# Editing a nanobody against a bacterial nucleotidyl transferase domain protein

Our target is a bacterial polymerase nucleotidyl transferase domain-containing protein.

Target sequence: MNKKRNSIDCIKIKVAPILKNAGVLNASIFGSFARGEQTETSDVDLLVEFPQGKTLFDLVDLKMRLEEVLGTRVDVVTPNALSPKLLPFIQNELIPIL

Starting nanobody, numbered sequentially rather than by an antibody scheme: DVQLVESGGGSVQAGGSLRLSCAASGKTFSVKEMGWFRQAPGKEREGVAAGSFEGGDIYYADSVKGRFTVSLDNAENTVYLQMNSLKPEDTALYYCAAIFIHRLLGGNPFSTAYWGQGTQVTVSS

In silico complex, binder last:
């Protein structure tokens, strides 16, 4: 009955240890999974806040690890310069997982 | 969708040279950063070299400094890796990686990473 929440709870359980181990400060699901509109081919969309000093390769490593655990494509998205202007546009859609 | 296509891999003898290239295609707004990582059988992934399109910053792993040169072509969304003085230890599957800037609903940018299928480099002694 609550397909949206069951999917999100399953994702959270699988990815939270990986996010914590990677030094992620905050993470949320957004996109089709957050809206309950996902299909069998939908990517999992994560908004991820890293501390300063993380590199291209840290982002690649995190994305690869998440895809291994979830068995599907994962878009790992970081806010550009952690802008406070970004939050109001996506805040109503975000579902915290970390 | 974004696609990254590597080319230029192959087999060479130790001391030889190869030049890898990777072009990004797709309906993206802009490319922020491109680079290369590699993985040999039984080894962890290793970042090799990367460059920023916005600030000109360049990174090299210690194991390749002085031998490899990364260069960027912003007009073609392409990264190159010139590999000189190749060693058997450089044998690996080389992946192109990129950070793209996308537009969120409402126009604000965000960034995400993609990588290609990889191109094999084999260095024989």
């Amino acid at each position: 009955m609550n397909k949206k929440r069951n999917s999100i709870d399953c994702i959270k359980i699988k990815v939270a240890p990986i996010l914590k181990n990677a030094g992620v400060l905050n993470a949320s699901i957004f996109g089709s999974f957050a809206r309950g509109e996902q299909t069998e081919t939908s990517d999992v969309d994560l908004l991820v806040e890293f501390p300063q000093g993380k590199t291209l390769f840290d982002l690649v490593d995190l994305k690869m690890r998440l895809e291994e655990v979830l068995g599907t494509r994962v878009d790992v998205v970081t806010p550009n310069a952690l802008s406070p202007k970004l939050l109001p546009f996506i805040q109503n859609e975000l579902i915290p997982i970390l | 969708d974004v696609q990254l296509v590597e080319s230029g891999g192959g087999s060479v003898q130790a001391g030889g040279s190869l030049r890898l290239s990777c072009a990004a295609s797709g309906k993206t707004f802009s490319v922020k950063e491109m680079g290369w990582f590699r993985q040999a059988p039984g080894k962890e992934r290793e970042g090799v070299a990367a460059g920023s399109f916005e600030g000109g910053d360049i990174y090299y792993a210690d194991s390749v400094k002085g031998r490899f040169t990364v260069s960027l072509d912003n007009a073609e969304n392409t990264v190159y890796l010139q590999m000189n003085s190749l060693k058997p230890e450089d044998t690996a599957l080389y992946y192109c990686a990129a950070i793209f800037i996308h537009r969120l609903l409402g126009g604000n940018p965000f960034s995400t990473a993609y990588w290609g299928q990889g191109t094999q480099v084999t260095v024989s002694s």

Every gain, loss or tie you meet here is a computed estimate, and the structures too are modelled rather than measured.

## CDR3, CDR1 and the target helix

We begin with A113W in the binder's CDR3, which is predicted to bind far worse. The alanine rests against target L59, and its backbone hydrogen-bonds to target K63. With tryptophan, the binder has no reliable placement, perhaps because the double ring is too big to fit beside that helix.

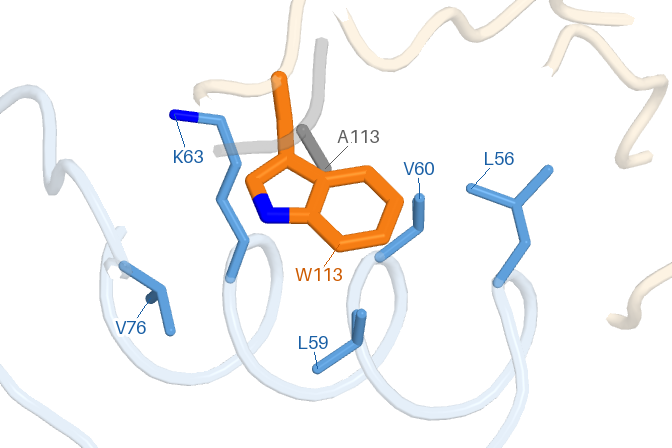
A113W near target L59, V60 and K63, with the old side chain gray, the new one orange and target residues blue. Dashes in these pictures mark polar contacts in a single prediction; the text follows the consensus of the predictions, so the two can differ.

Next comes A98G, also in CDR3, and the design is predicted to bind better. Either residue only grazes target L56. Elsewhere, binder D1 gains a salt bridge with target R73, while binder S111 loses its hydrogen bonds to target T78, a trade that doesn't clearly explain the gain. G98 enters the parent sequence, the best design so far, on which each new trial builds.

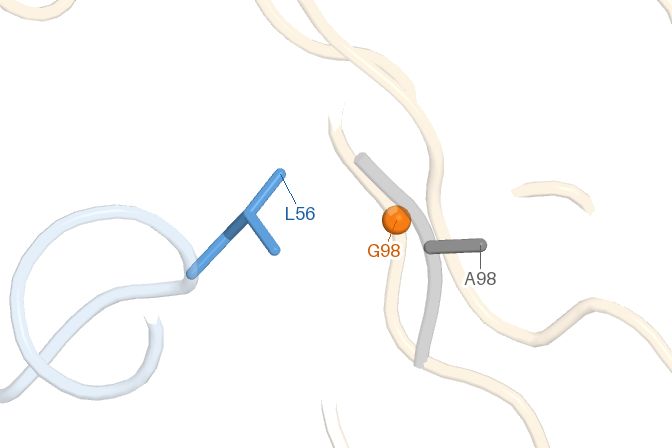
A98G beside target L56.

K32Y, in CDR1, is predicted to bind worse, so we keep lysine. Neither side chain has a steady partner on the target, and the contacts offer no explanation.

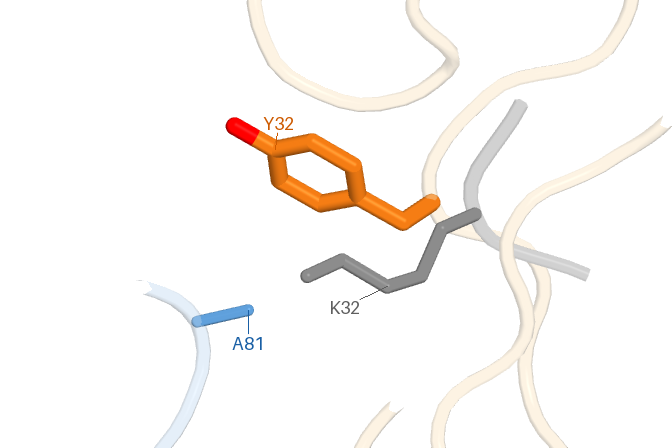
K32Y with target A81.

Now take E33Q in CDR1 with I99L, S111A and A113I in CDR3. Together they are predicted to bind better. Binder Q33 keeps its contact with target L56, adds T55 and hydrogen-bonds to the L56 backbone. Binder L99 keeps target L59 but lets go of L56. Where binder S111 only brushed the target strand, A111 makes a backbone hydrogen bond with T78, and binder I113 reaches target V60 as well as L59.

Less charge and more hydrocarbon plausibly suit this greasy helix face. But the pose also shifts, and binder D1 and R45 lose their salt bridges, so we can't credit any single edit. All four carry forward.

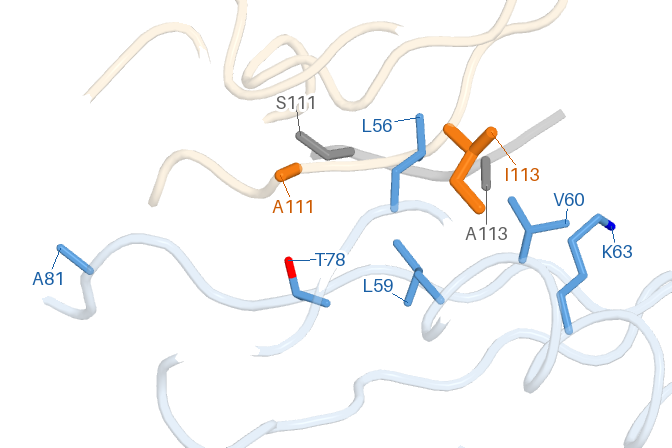
A113I and S111A with target L59, V60, T78 and A81.

## CDR2 and the middle of CDR3

With Y59M in CDR2 and G98K and G107E in CDR3, the nanobody is predicted to bind far worse. Binder Y59 lies against target T55 and F57 and hydrogen-bonds to the L56 backbone, a bond methionine's side chain cannot supply. The glycines make little or no target contact, though charged replacements might disturb the loop. No dependable complex emerges, and the parent sequence stands.

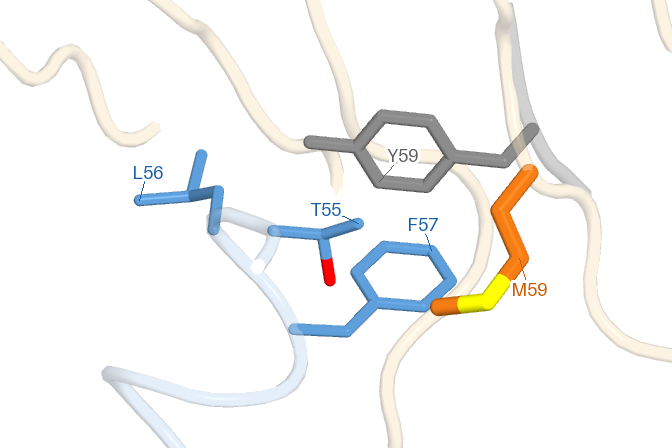
Y59M, overlaid on the earlier pose, with target T55, L56 and F57.

The combination Q33N, Y59T and N108L is predicted to bind worse. The shorter binder residues at 33 and 59 both lose target T55 and their hydrogen bonds to the L56 backbone, which suggests that reach matters. In CDR3, L108 keeps target I90 but loses L86. The pose shifts, bringing binder F53 against target F50 and K54, and we keep none of these edits.

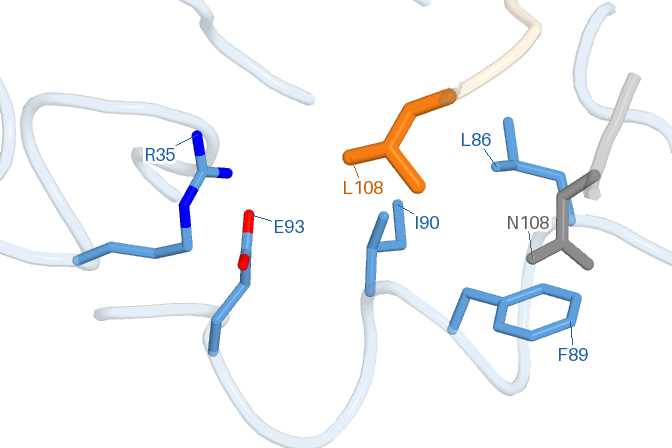
N108L near target L86, F89 and I90, with the old binder overlaid on the new pose.

Try G35T in CDR1 with G107F, N108Q and T112K in CDR3, and predicted binding is far worse. In the parent sequence, which we retain, N108 contacts target L86 and I90, T112 hydrogen-bonds to target D75 and the V76 backbone, and the glycines hardly engage. The variant can't be placed reliably, so the cause stays open.

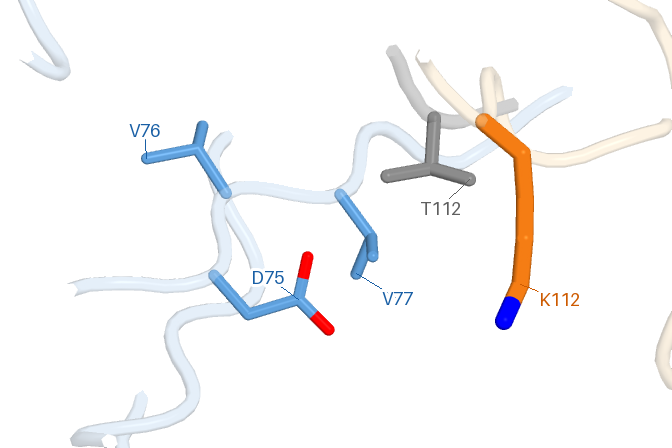
T112K, overlaid on the earlier pose, with target D75, V76 and V77.

## CDR3 along the target strand

L105A, F110I and A111S, all in CDR3, are predicted to bind worse. Binder A105 loses leucine's light contacts around target I90. Binder F110 sits against target L47, T78 and P79, whereas isoleucine meets only V77, and binder S111 lacks the backbone bond to target T78. The loop seems to sit less snugly, and we drop the set.

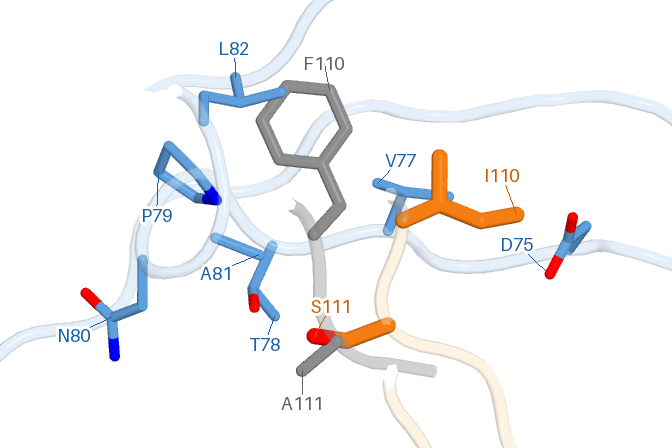
F110I and A111S beside target V77, T78 and P79.

For A50G, Y59G, G98S and N108H together, the prediction is far worse binding. Binder A50 and Y59 both cover target F57, so two glycines could leave that ring bare and loosen CDR2. The other edits alter residues near target L56, L86 and I90. Without a trustworthy structure we can't divide the blame, and nothing carries forward.

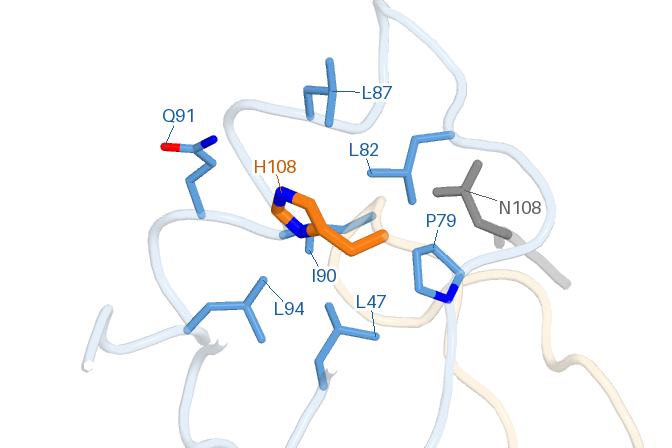
N108H, overlaid on the earlier pose, near target L82, L87 and I90.

A variant carrying A50V, R103T, A111L and T112N is predicted to bind far worse and is set aside. Threonine cannot preserve the salt bridge from binder R103 to target D75. The other replaced residues contact target F57 or hydrogen-bond along the target strand at D75, V76 and T78. Several supports change at once, and no convincing pose remains.

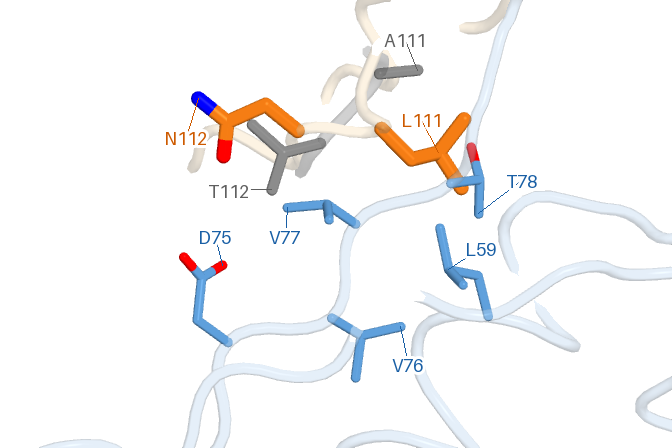
A111L and T112N, overlaid on the earlier pose, with target D75, V76 and T78.

A111S alone is predicted to bind about as well as the parent sequence. The backbone bond to target T78 survives, and the hydroxyl adds a hydrogen bond to target N80 without evident benefit, so alanine stays. Notice that this points to L105A, F110I or the combination as the source of the earlier loss.

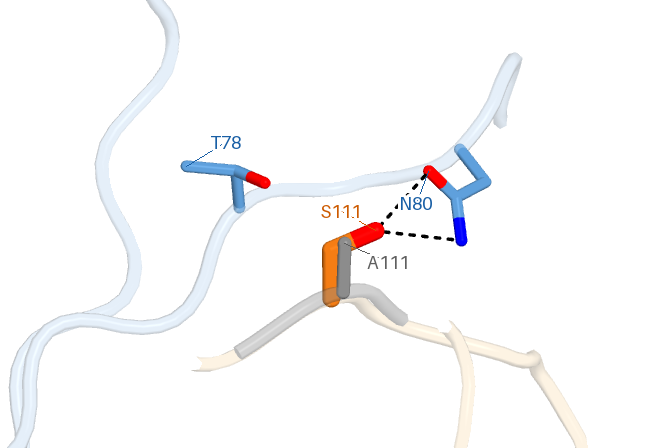
A111S with target T78 and N80.

F110H gives a design predicted to bind far worse. Histidine trades target L47, T78 and P79 for V77, much as isoleucine did, and binder I101 loses target N80. Both replacements are smaller than phenylalanine, so the site appears to favor a large, nonpolar ring. We keep F110.

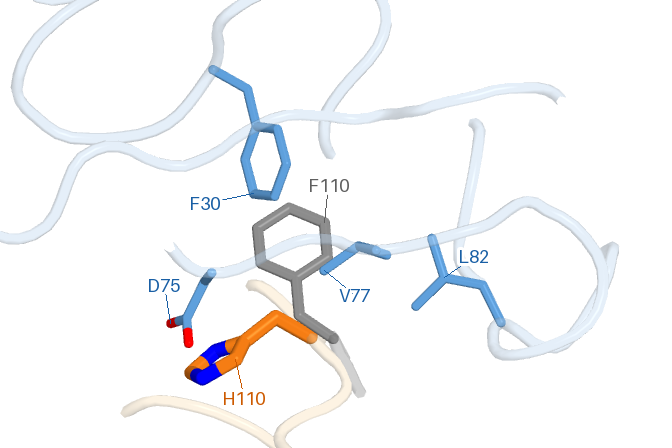
F110H near target F30, V77 and L82, with the old binder overlaid on the new pose.

With A111L by itself, predicted binding is far worse. The pose shifts, and we lose the backbone bonds from binder 111 to target T78 and from binder P109 to target N80. Since alanine and serine are both tolerated, leucine's bulk probably holds the two backbones apart. Alanine remains.

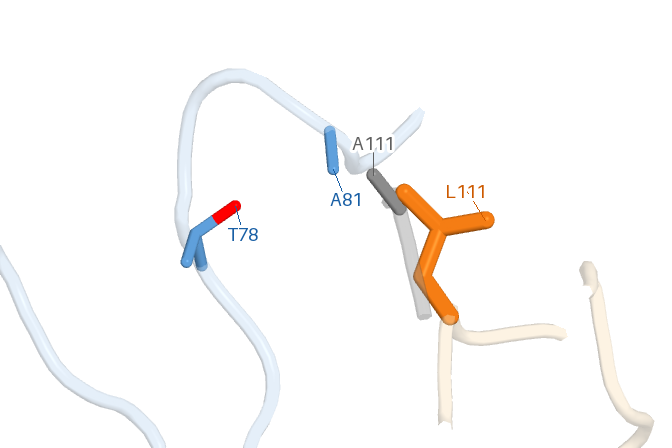
A111L with target T78 and A81.

## Around target N80 and back at the helix

S30R in CDR1, with P109E and T112K in CDR3, is predicted to bind better. Binder R30 just brushes target N80, where serine had no steady contact. Binder E109 keeps the backbone bond to target N80, adds one to A81, nestles against both and makes a further hydrogen bond to N80. Unlike proline, glutamate has a backbone NH to donate, which may help it pair with the strand.

Meanwhile, binder K112 gives up threonine's hydrogen bonds to target D75 and V76, and binder K32 gains one to target N80. The credit belongs to the group, and all three edits join the parent sequence.

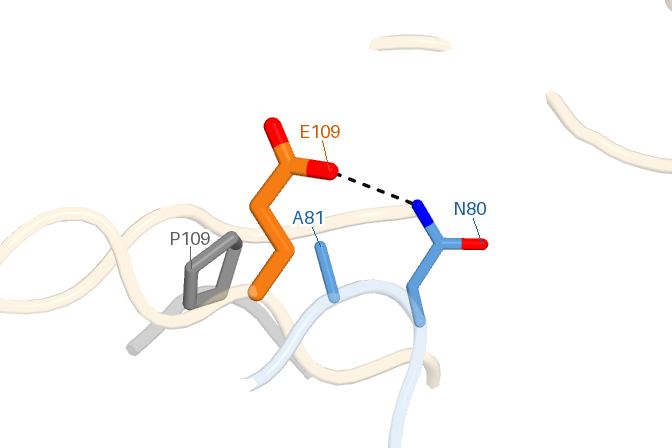
P109E with target N80 and A81.

Combine Y59H, G98S, E109R and I113Y, and the nanobody is predicted to bind far worse. These edits replace the binder's tyrosine at target T55 to F57, reverse a charge beside target N80, enlarge the glycine near target L56 and bring a hydroxyl-bearing ring toward target L59 and V60. Any of these might hurt, but the modelled complex is too uncertain to say which. We discard them.

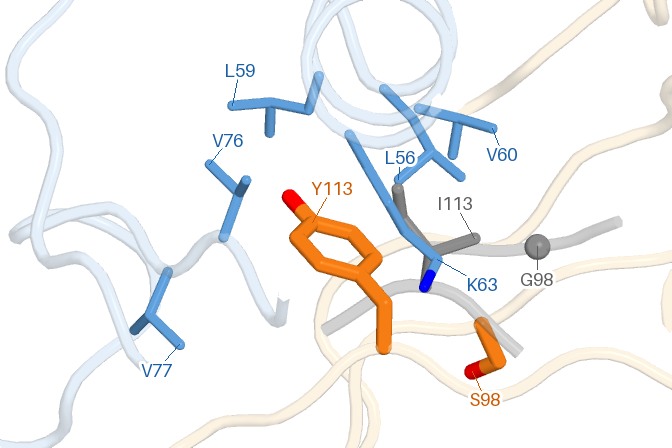
I113Y and G98S, overlaid on the earlier pose, with target L56, L59 and V60.

I113F leaves predicted binding essentially unchanged, and isoleucine stays. The ring keeps target L59 and V60 and adds L56 and K63, so touching more of the target need not bring a gain. There is apparently room here for phenylalanine, although tryptophan fared badly in the starting design.

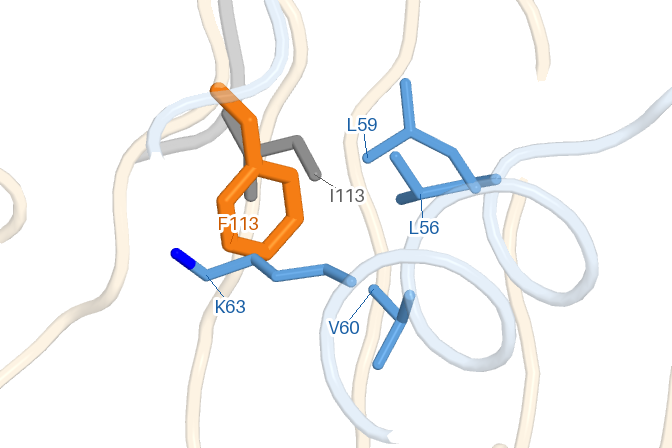
I113F with target L56, L59, V60 and K63.

K32Y, made on the current parent sequence, is predicted to bind far worse, and lysine stays. This time binder K32 has a hydrogen bond to target N80 to lose, and tyrosine finds no steady partner. Binder E109 also loses its backbone bond to target A81. That may explain why the penalty is larger now, though it can't account for the earlier one.

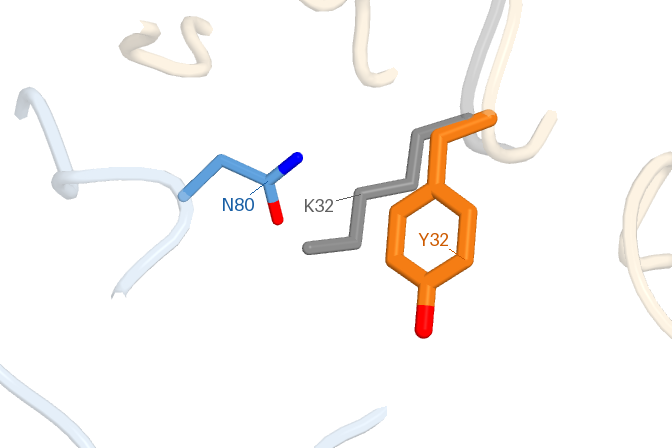
K32Y with target N80.

## The whole interface

The best design carries S30R, E33Q, A98G, I99L, P109E, S111A, T112K and A113I. It is predicted to bind far better than the starting nanobody, with a confidently modelled interface.

Its sequence: DVQLVESGGGSVQAGGSLRLSCAASGKTFRVKQMGWFRQAPGKEREGVAAGSFEGGDIYYADSVKGRFTVSLDNAENTVYLQMNSLKPEDTALYYCAGLFIHRLLGGNEFAKIYWGQGTQVTVSS

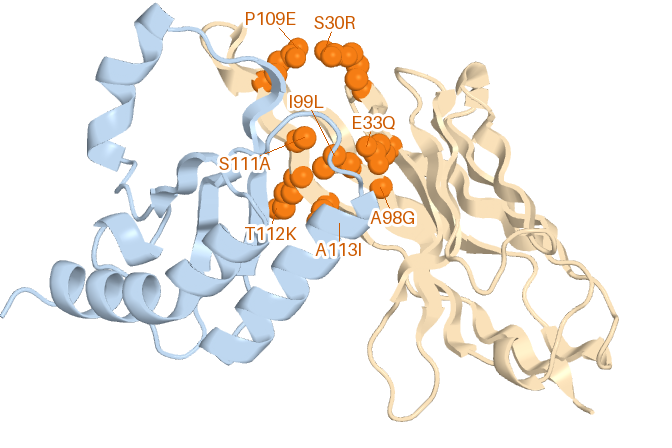
The final complex, with the target pale blue, the binder pale orange and side chains that differ from the start as orange spheres.

So what does this target want? Over its helix face at L56, F57, L59 and V60, the predictions favor nonpolar cover from binder F37, A50, L99 and W115, with isoleucine or phenylalanine at 113. Binder Q33 and Y59 add side chains long enough to hydrogen-bond to the target's L56 backbone. Glycine is preferred to alanine at binder 98, for unclear reasons.

Along target T78 to A81, the predictions favor backbone pairing, with a small residue at binder 111 and glutamate at 109, though that glutamate is tested only in company. They also favor binder F110 against target L47, V77 and L82, and binder K32 beside target N80. Binder N108 extends the interface to target S83 and L86.

On the binder, the predictions argue against tryptophan at 113, leucine at 111, histidine at 110 and tyrosine at 32. Every variant that replaces Y59 or N108 also does worse, but those edits always come in groups, so that warning is less certain.